# Replacements in a minibinder against a DUF5753 protein

The target was a DUF5753 domain-containing protein from Streptosporangiales.

Target sequence: MAVLHPRRVAWEGARIFVHAANTDAYWWLSDTVGHYLGIMYQLQLCETRLRLQAEADAIYAEAGAWRARLDELLDTRPAAASILAQMIIETTSRLP

Starting binder: SEEEDEEEEEALILYIAPLAIEFASADKKEKRGVKRSARRLLKKYGAKYPTVAELLKAIINSN

In silico complex, binder last:
Amino acid sequence: MAVLHPRRVAWEGARIFVHAANTDAYWWLSDTVGHYLGIMYQLQLCETRLRLQAEADAIYAEAGAWRARLDELLDTRPAAASILAQMIIETTSRLP
Amino acid sequence: SEEEDEEEEEALILYIAPLAIEFASADKKEKRGVKRSARRLLKKYGAKYPTVAELLKAIINSN
């Protein structure tokens, strides 16, 4: 991502988080989210995983919630955009 | 602040509970992943939050 637009990064991050939540990529992503973004986001990702295990069709609602969450993150911490972009790339390479 | 610490500790406890449940049903590969995550959290938060440390050690030391 040569140019980082916060909304594009947030949208892409939301998609990858929900698609990875119930895959083997989750464990790497969860640790990385906790490390760089903090335990509150790590907890929320765990909650997404649990919800999608019980209600697979909630994926669009979870993606919307994550888009809003990541939009807010990037509003308050613009420097997280590059970290989030790196998470997107790494998580994508780990998807089955 | 004390309020921020209380929120942080609560989030840790709320995260660790489902982590332990996931561990109980996880296969061998996933168990290793859960333990690695627990060790990272123990390193970061264990000295600050003794209750959190004990919960994480229970996962780390399980089979």
């Amino acid at each position: 991502m040569a140019v980082l637009h916060p909304r594009r990064v947030a949208w892409e991050g939301a998609r990858i988080f929900v698609h990875a939540a119930n895959t083997d990529a989750y464990w790497w992503l969860s640790d990385t989210v906790g490390h760089y973004l903090g335990i509150m986001y790590q907890l929320q990702l765990c909650e997404t995983r649990l919800r999608l295990q019980a209600e697979a069709d909630a994926i669009y609602a979870e993606a919307g919630a994550w888009r809003a969450r990541l939009d807010e993150l990037l509003d308050t911490r613009p420097a997280a955009a590059s970290i989030l972009a790196q998470m997107i790339i790494e998580t994508t390479s780990r998807l089955p | 602040s004390e309020e921020e610490d209380e929120e942080e500790e609560e989030a840790l406890i709320l995260y660790i509970a489902p982590l332990a449940i996931e561990f109980a049903s996880a296969d061998k590969k996933e168990k290793r992943g859960v333990k690695r995550s627990a060790r990272r959290l123990l390193k970061k938060y264990g000295a600050k939050y003794p209750t959190v440390a004990e919960l994480l050690k229970a996962i780390i030391n399980s089979n």

All structures and binding effects described here were predicted by computation, and none is an experimental finding.

## Round 1

The starting binder received p.Tyr15Leu and p.Ser37Ala. Tyr15, in helix 1, had hydrogen-bonded to target Ser30 and Gln42 and rested against Ile39, Gln42, Leu43 and Cys46. Ser37, in helix 2, had hydrogen-bonded to target Asp31.

With these replacements, predicted engagement was severely impaired, and the starting binder remained the current lead. No reliable bound structure emerged. Losing the ring, the hydrogen bonds or both may have been responsible.

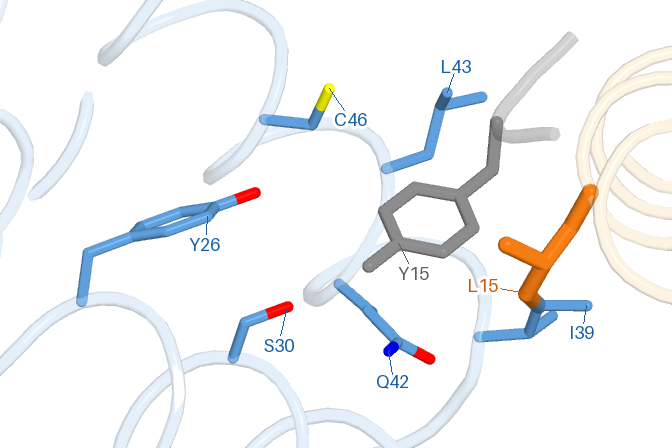
The p.Tyr15Leu site, with the old side chain gray, the new one orange, and target residues including Ser30, Ile39 and Gln42 blue. The close-ups each come from a single predicted structure, whose polar contacts are dashed; only those that persist from model to model count as bonds in the text.

## Round 2

This round paired p.Glu8Arg with p.Tyr15Leu. In helix 1, Glu8 had only grazed target Ile39, whereas Tyr15 had lain firmly against it and its neighbors.

Grafting the pair onto the current lead greatly loosened its modelled grip, and neither was kept. The variant could not be placed with confidence. Suspicion fell on the recurring leucine, which is hydrophobic but lacks tyrosine's broad, flat face.

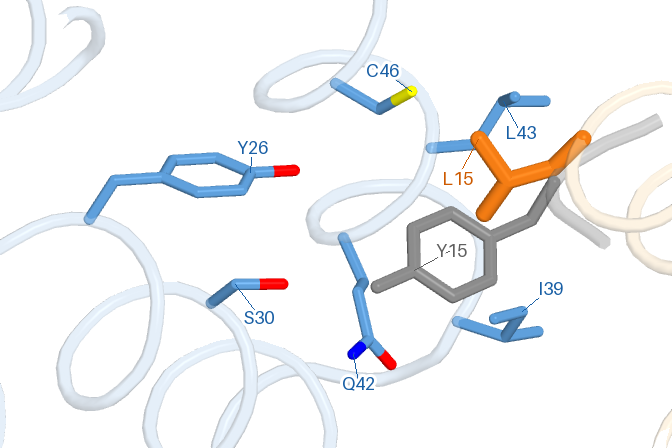
Binder p.Tyr15Leu, overlaid on the earlier pose, near target Ile39, Leu43 and Cys46.

## Round 3

Helix 1 took p.Leu14Arg, p.Tyr15Leu and p.Glu22Ile. Leu14 and Tyr15 had both touched target Leu43, while Glu22 had leaned on target Trp27 and formed a salt bridge with Arg49.

Predicted affinity fell sharply, and the variant was dropped. Its contacts were too uncertain to read. Isoleucine cannot form a salt bridge, which may have compounded the loss of the ring.

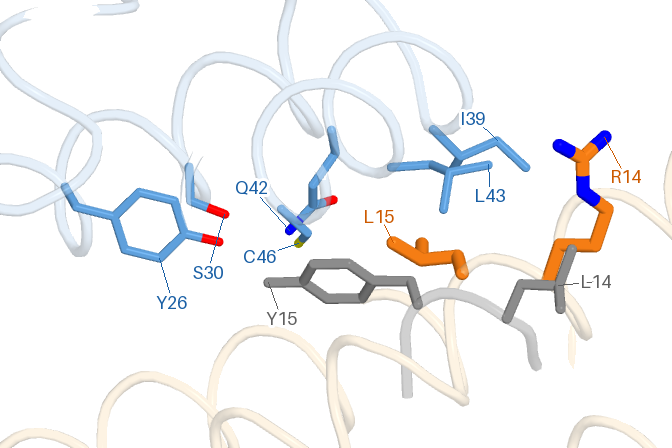
Binder p.Tyr15Leu and p.Leu14Arg beside target Gln42, Leu43 and Cys46.

## Round 4

The replacements were p.Tyr15Asn, p.Glu22Met and p.Val34Ile. Tyr15 had covered the target patch around Gln42, Glu22 had paired with target Arg49, and Val34 in helix 2 had pressed against target Trp27.

For this variant, computed binding deteriorated badly, so the current lead stood. No dependable pose was found. Asparagine offers little nonpolar surface and methionine no charge, but neither effect could be separated from the added bulk at position 34.

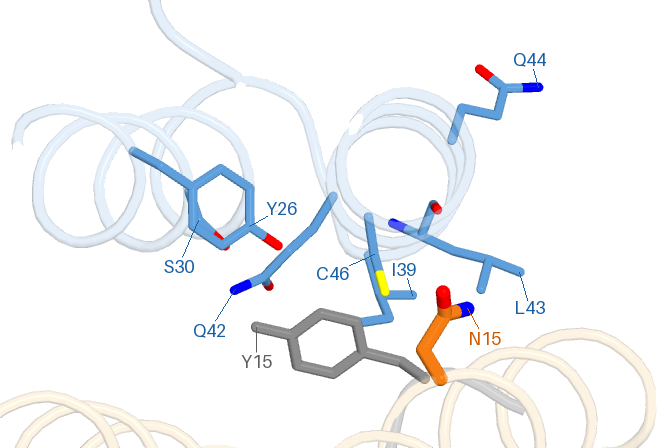
Binder p.Tyr15Asn, overlaid on the earlier pose, near target Ser30, Ile39 and Gln42.

## Round 5

Helix 2 received p.Arg40Glu and p.Lys44Tyr. Arg40 had formed a salt bridge with target Asp31, and Lys44 had brushed target Gly34 and His35.

Once the binder took on both, its expected engagement was heavily impaired, and they were discarded. The complex could not be modelled reliably. A plausible cause was charge reversal, since glutamate at position 40 would repel target Asp31.

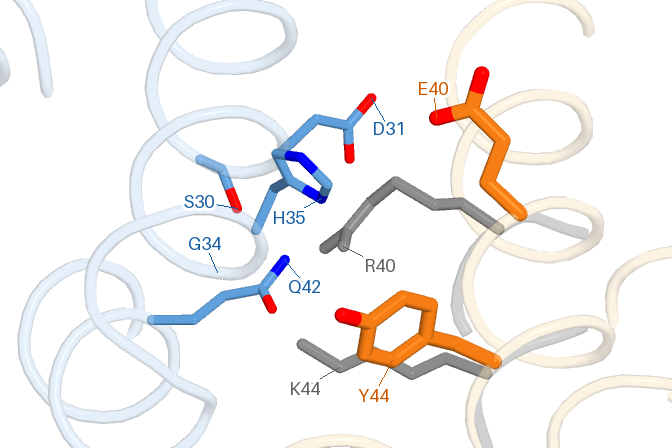
Binder p.Arg40Glu and p.Lys44Tyr, overlaid on the earlier pose, near target Asp31, Gly34 and His35.

## Round 6

This round combined p.Tyr15Phe, p.Arg36Asp and p.Leu41Tyr. Tyr15 had hydrogen-bonded to target Ser30 and Gln42. In helix 2, Arg36 had lacked a regular partner, and Leu41 had just reached target Gln42.

Adding all three greatly weakened the current lead's predicted hold, and none was retained. Without a trustworthy pose, the cause stayed open. Phenylalanine preserves the ring, so the new negative charge or the bulkier residue 41 could have been responsible.

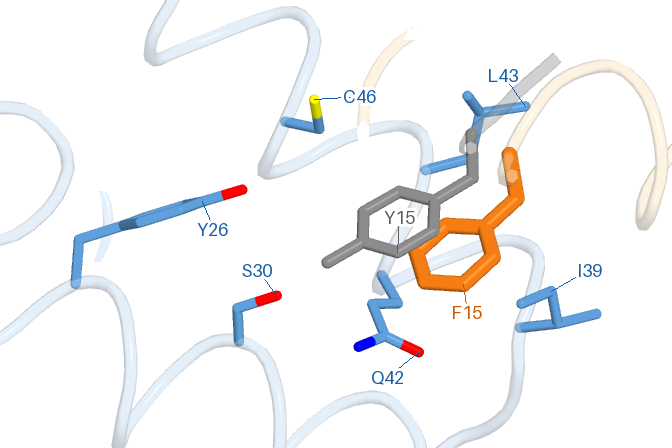
Binder p.Tyr15Phe among target Ser30, Ile39, Gln42 and Leu43.

## Round 7

The binder received p.Tyr15Leu and p.Glu22Gln. Tyr15 had sat along the target helix bearing Ile39 and Cys46, and Glu22 had met target Trp27 and Arg49.

Predicted affinity dropped steeply, leaving the current lead in place. No bound arrangement was convincing. Glutamine removed the charge facing Arg49, although the similar results of all four Leu15 variants pointed toward their shared replacement.

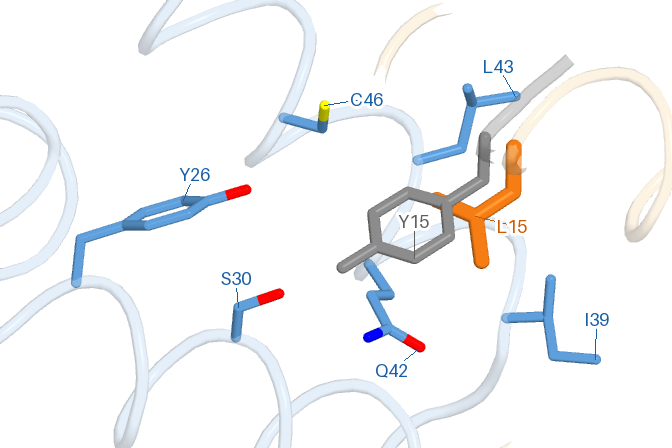
Binder p.Tyr15Leu facing target Ile39, Gln42, Leu43 and Cys46.

## Round 8

Helix 2 took p.Arg36His, p.Arg40Gln and p.Tyr45Leu. Arg36 had made no lasting contact, Arg40 had paired with target Asp31, and Tyr45 had skimmed target Ile39.

Modelled binding became far poorer, and the variant was set aside. Its placement was uncertain. Merely neutralizing position 40 may have been costly, though the other two replacements could have contributed.

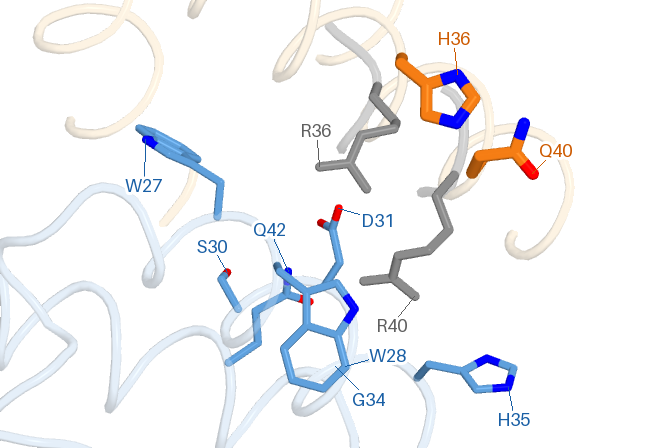
Binder p.Arg40Gln and p.Arg36His, overlaid on the earlier pose, near target Trp27, Trp28 and Asp31.

## Round 9

The replacements were p.Tyr15His, p.Ser37Gln and p.Glu54Ala. Tyr15 had bonded to target Ser30 and Gln42, and Ser37 to target Asp31. Glu54, in helix 3, had no consistent target contact.

With this set, engagement was predicted to suffer greatly, and the current lead was unchanged. No credible pose resulted. Histidine's smaller, more polar ring may have suited the largely nonpolar patch poorly, but it was not tested alone.

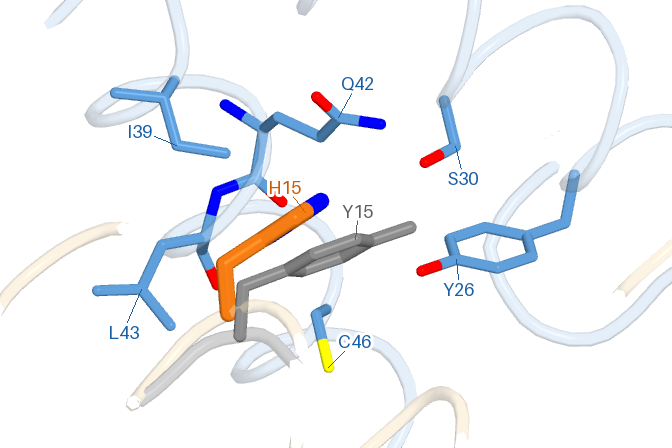
Binder p.Tyr15His, overlaid on the earlier pose, near target Ile39, Gln42 and Leu43.

## Round 10

Helix 2 received p.Lys29Gln, p.Arg40Met and p.Lys44Ser. Lys29 had no stable target partner, Arg40 had bridged to target Asp31, and Lys44 had lightly touched target Gly34 and His35.

Grafting these onto the current lead left its computed grip much looser, so they were dropped. New contacts could not be assigned. All three variants lacking Arg40 had now fared badly, suggesting that its salt bridge mattered, although each carried other changes.

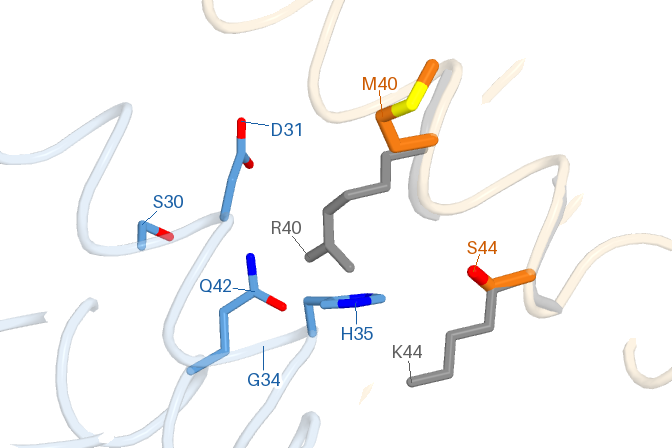
Binder p.Arg40Met and p.Lys44Ser, overlaid on the earlier pose, near target Asp31, Gly34 and His35.

## Round 11

This round paired p.Gly33Lys with p.Lys44Arg in helix 2. Gly33 had made no persistent target contact, and Lys44 had only brushed target Gly34 and His35.

Predicted affinity rose sharply, and the variant became the current lead. Lys33 formed a salt bridge with target Asp24 and lay against Trp27. Arg44 hydrogen-bonded to the backbone of target Gly34 and to His35, against which it also rested. Lysine supplies a nonpolar stem and a charged tip where glycine has no side chain, and arginine offers more hydrogen-bond donors than lysine. Either replacement, or both, could have produced the gain.

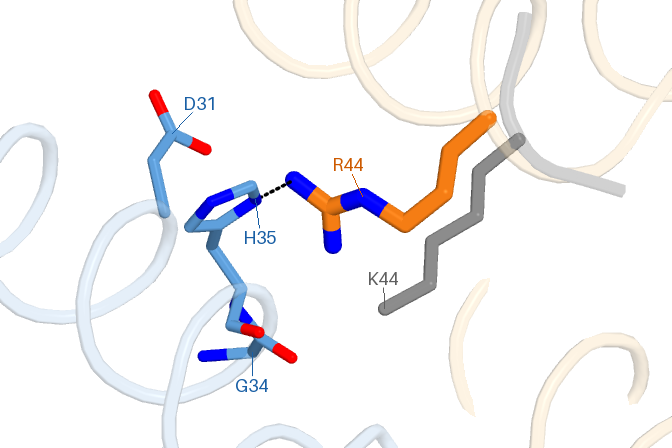
Binder p.Lys44Arg beside target Asp31, Gly34 and His35.

## Round 12

The new lead received p.Ser37Gln and the reversion p.Arg44Lys. Ser37 had hydrogen-bonded to target Asp31, and Arg44 had held target Gly34 and His35.

For this variant, predicted binding deteriorated, and the round 11 design stayed ahead. Gln37 touched target Trp27 and hydrogen-bonded to Ser30 and Asp31, but Lys44 scarcely reached Gly34 and His35. Losing the arginine's contacts probably outweighed anything the glutamine added.

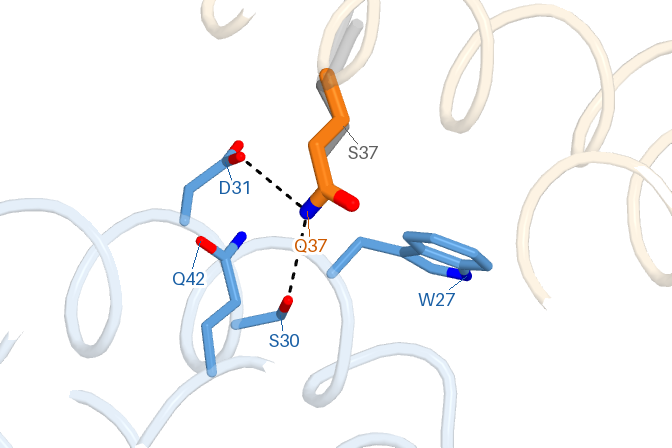
Binder p.Ser37Gln among target Trp27, Ser30, Asp31 and Gln42.

## Round 13

Here p.Ser37Lys accompanied p.Arg44Lys. As before, Ser37 had bonded to target Asp31, and Arg44 to target Gly34 and His35.

With both lysines, expected engagement was severely impaired, and neither was kept. The binder found no reliable position. This variant differed from the previous one only at residue 37, so lysine appeared less suitable there than glutamine, despite the nearby target Asp31. It may have crowded positive charge between binder Lys33 and Arg40.

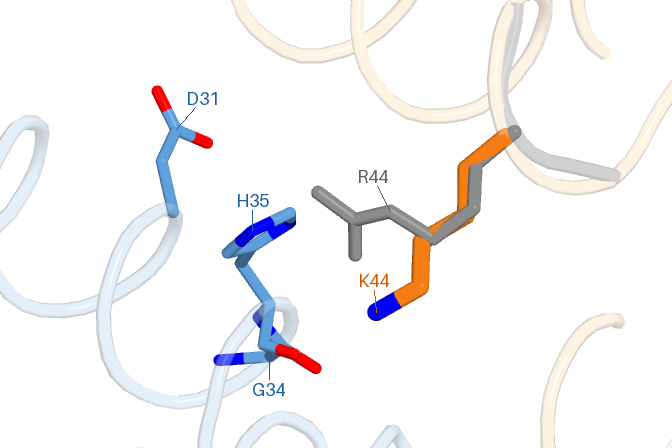
Binder p.Arg44Lys, overlaid on the earlier pose, near target Asp31, Gly34 and His35.

## Round 14

The replacements were p.Glu2Pro, p.Tyr15Phe and p.Ser37Gln. Glu2, at the start of helix 1, had no regular target contact. Tyr15 had hydrogen-bonded to target Ser30 and Gln42, and Ser37 to target Asp31.

Grafting the three onto the current lead improved its modelled grip, and all were carried forward. Phe15 lost the hydrogen bonds but still lay against target Ile39, Gln42, Leu43 and Cys46. Gln37 reached target Trp27 and bonded to Ser30 and Asp31, perhaps compensating for the missing hydroxyl. Pro2 gained no steady partner, and a salt bridge from binder Lys29 to target Asp24 disappeared. No single replacement could be credited, but the hydroxyl appeared dispensable in this setting.

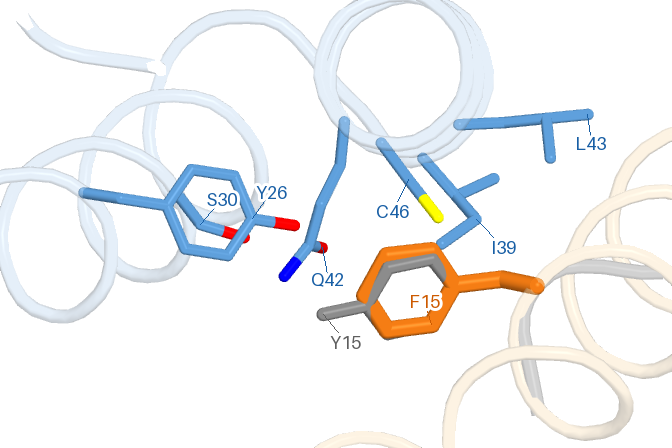
Binder p.Tyr15Phe with target Ser30, Ile39, Gln42, Leu43 and Cys46.

## Round 15

The binder took p.Leu14Gln and p.Arg36Gly. Leu14 had rested on target Leu43, while Arg36 had made no sustained contact.

Predicted affinity stayed about the same, and the current lead was retained. Gln14 still touched target Leu43, presumably through its nonpolar stem, and Gly36 remained without a partner. Both positions seemed tolerant of these changes.

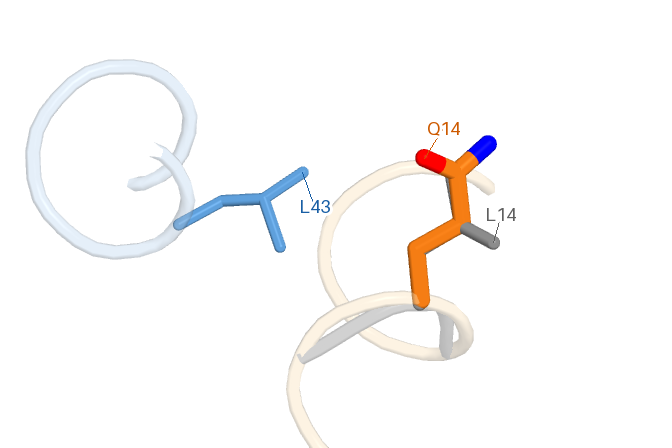
Binder p.Leu14Gln beside target Leu43.

## Round 16

Helix 1 received p.Leu12Met, p.Leu14His and p.Glu22Tyr. Leu12 had contacted target Ile39, Leu14 target Leu43, and Glu22 target Trp27 and Arg49.

For this variant, computed binding worsened greatly, and it was discarded. No pose was firm enough to interpret. Tyrosine would forfeit the salt bridge to Arg49 and might crowd Trp27, but the two leucine replacements could also have mattered.

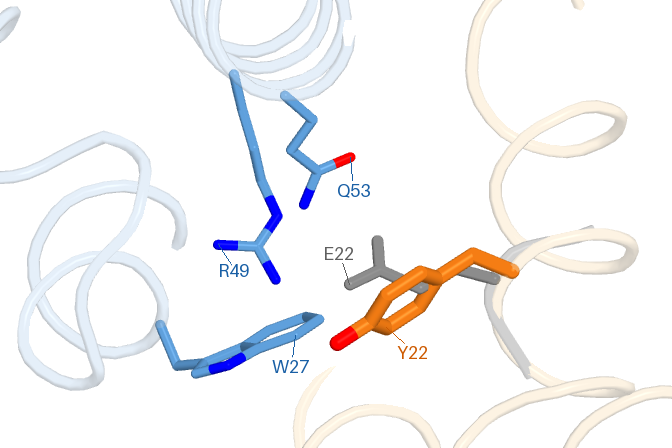
Binder p.Glu22Tyr, overlaid on the earlier pose, near target Trp27, Arg49 and Gln53.

## Round 17

This round combined p.Leu14Arg and p.Lys33Glu. Leu14 had leaned on target Leu43, and Lys33 had paired with target Asp24 while touching Trp27.

With both replacements, predicted engagement was roughly preserved, and the current lead stood. Arg14 kept the Leu43 contact and added a salt bridge to target Glu47. Glu33 still touched Trp27 but lost Asp24, which paired with binder Lys29 instead. Binder Arg44 also gained hydrogen bonds to the backbone of target Gly34 and His35. Gains and losses may have cancelled.

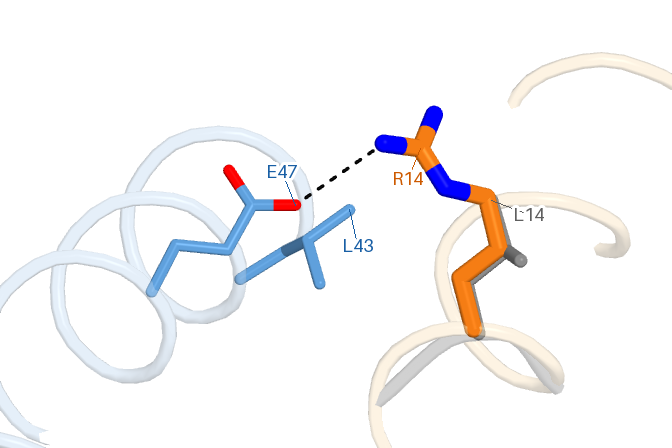
Binder p.Leu14Arg beside target Leu43 and Glu47.

## The resulting design and the target's preferences

The best design came from round 14 and was predicted to bind far better than the start. It carried p.Glu2Pro, p.Tyr15Phe, p.Gly33Lys, p.Ser37Gln and p.Lys44Arg.

Final binder: SPEEDEEEEEALILFIAPLAIEFASADKKEKRKVKRQARRLLKRYGAKYPTVAELLKAIINSN

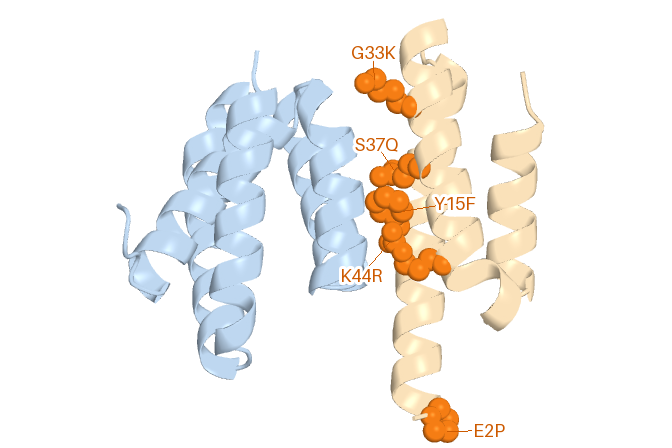
The whole final complex, with the target pale blue, the binder pale orange, and side chains differing from the start as orange spheres.

On binder helix 1, the predictions favored a six-membered aromatic ring at position 15, against target Ile39, Gln42, Leu43 and Cys46. Binder Ala11, Leu12, Leu14 and Pro18 extended this nonpolar contact, although position 14 also accepted glutamine or arginine. Binder Leu19 and Val34 lay against target Trp27, as did Glu22 and Glu30, whose acidic tips paired with target Arg49.

On helix 2, they favored long polar or basic side chains: Lys33 for target Asp24 and Trp27, Gln37 for Ser30 and Asp31, Arg40 for Asp31, and Arg44 for His35. The charge at position 33 seemed negotiable when other contacts formed.

The predictions disfavored designs with leucine, asparagine or histidine at binder position 15, lysine at 37, or the loss of Glu22, Arg40 or Arg44. Because every round combined replacements, these cautions were inferences from patterns across variants.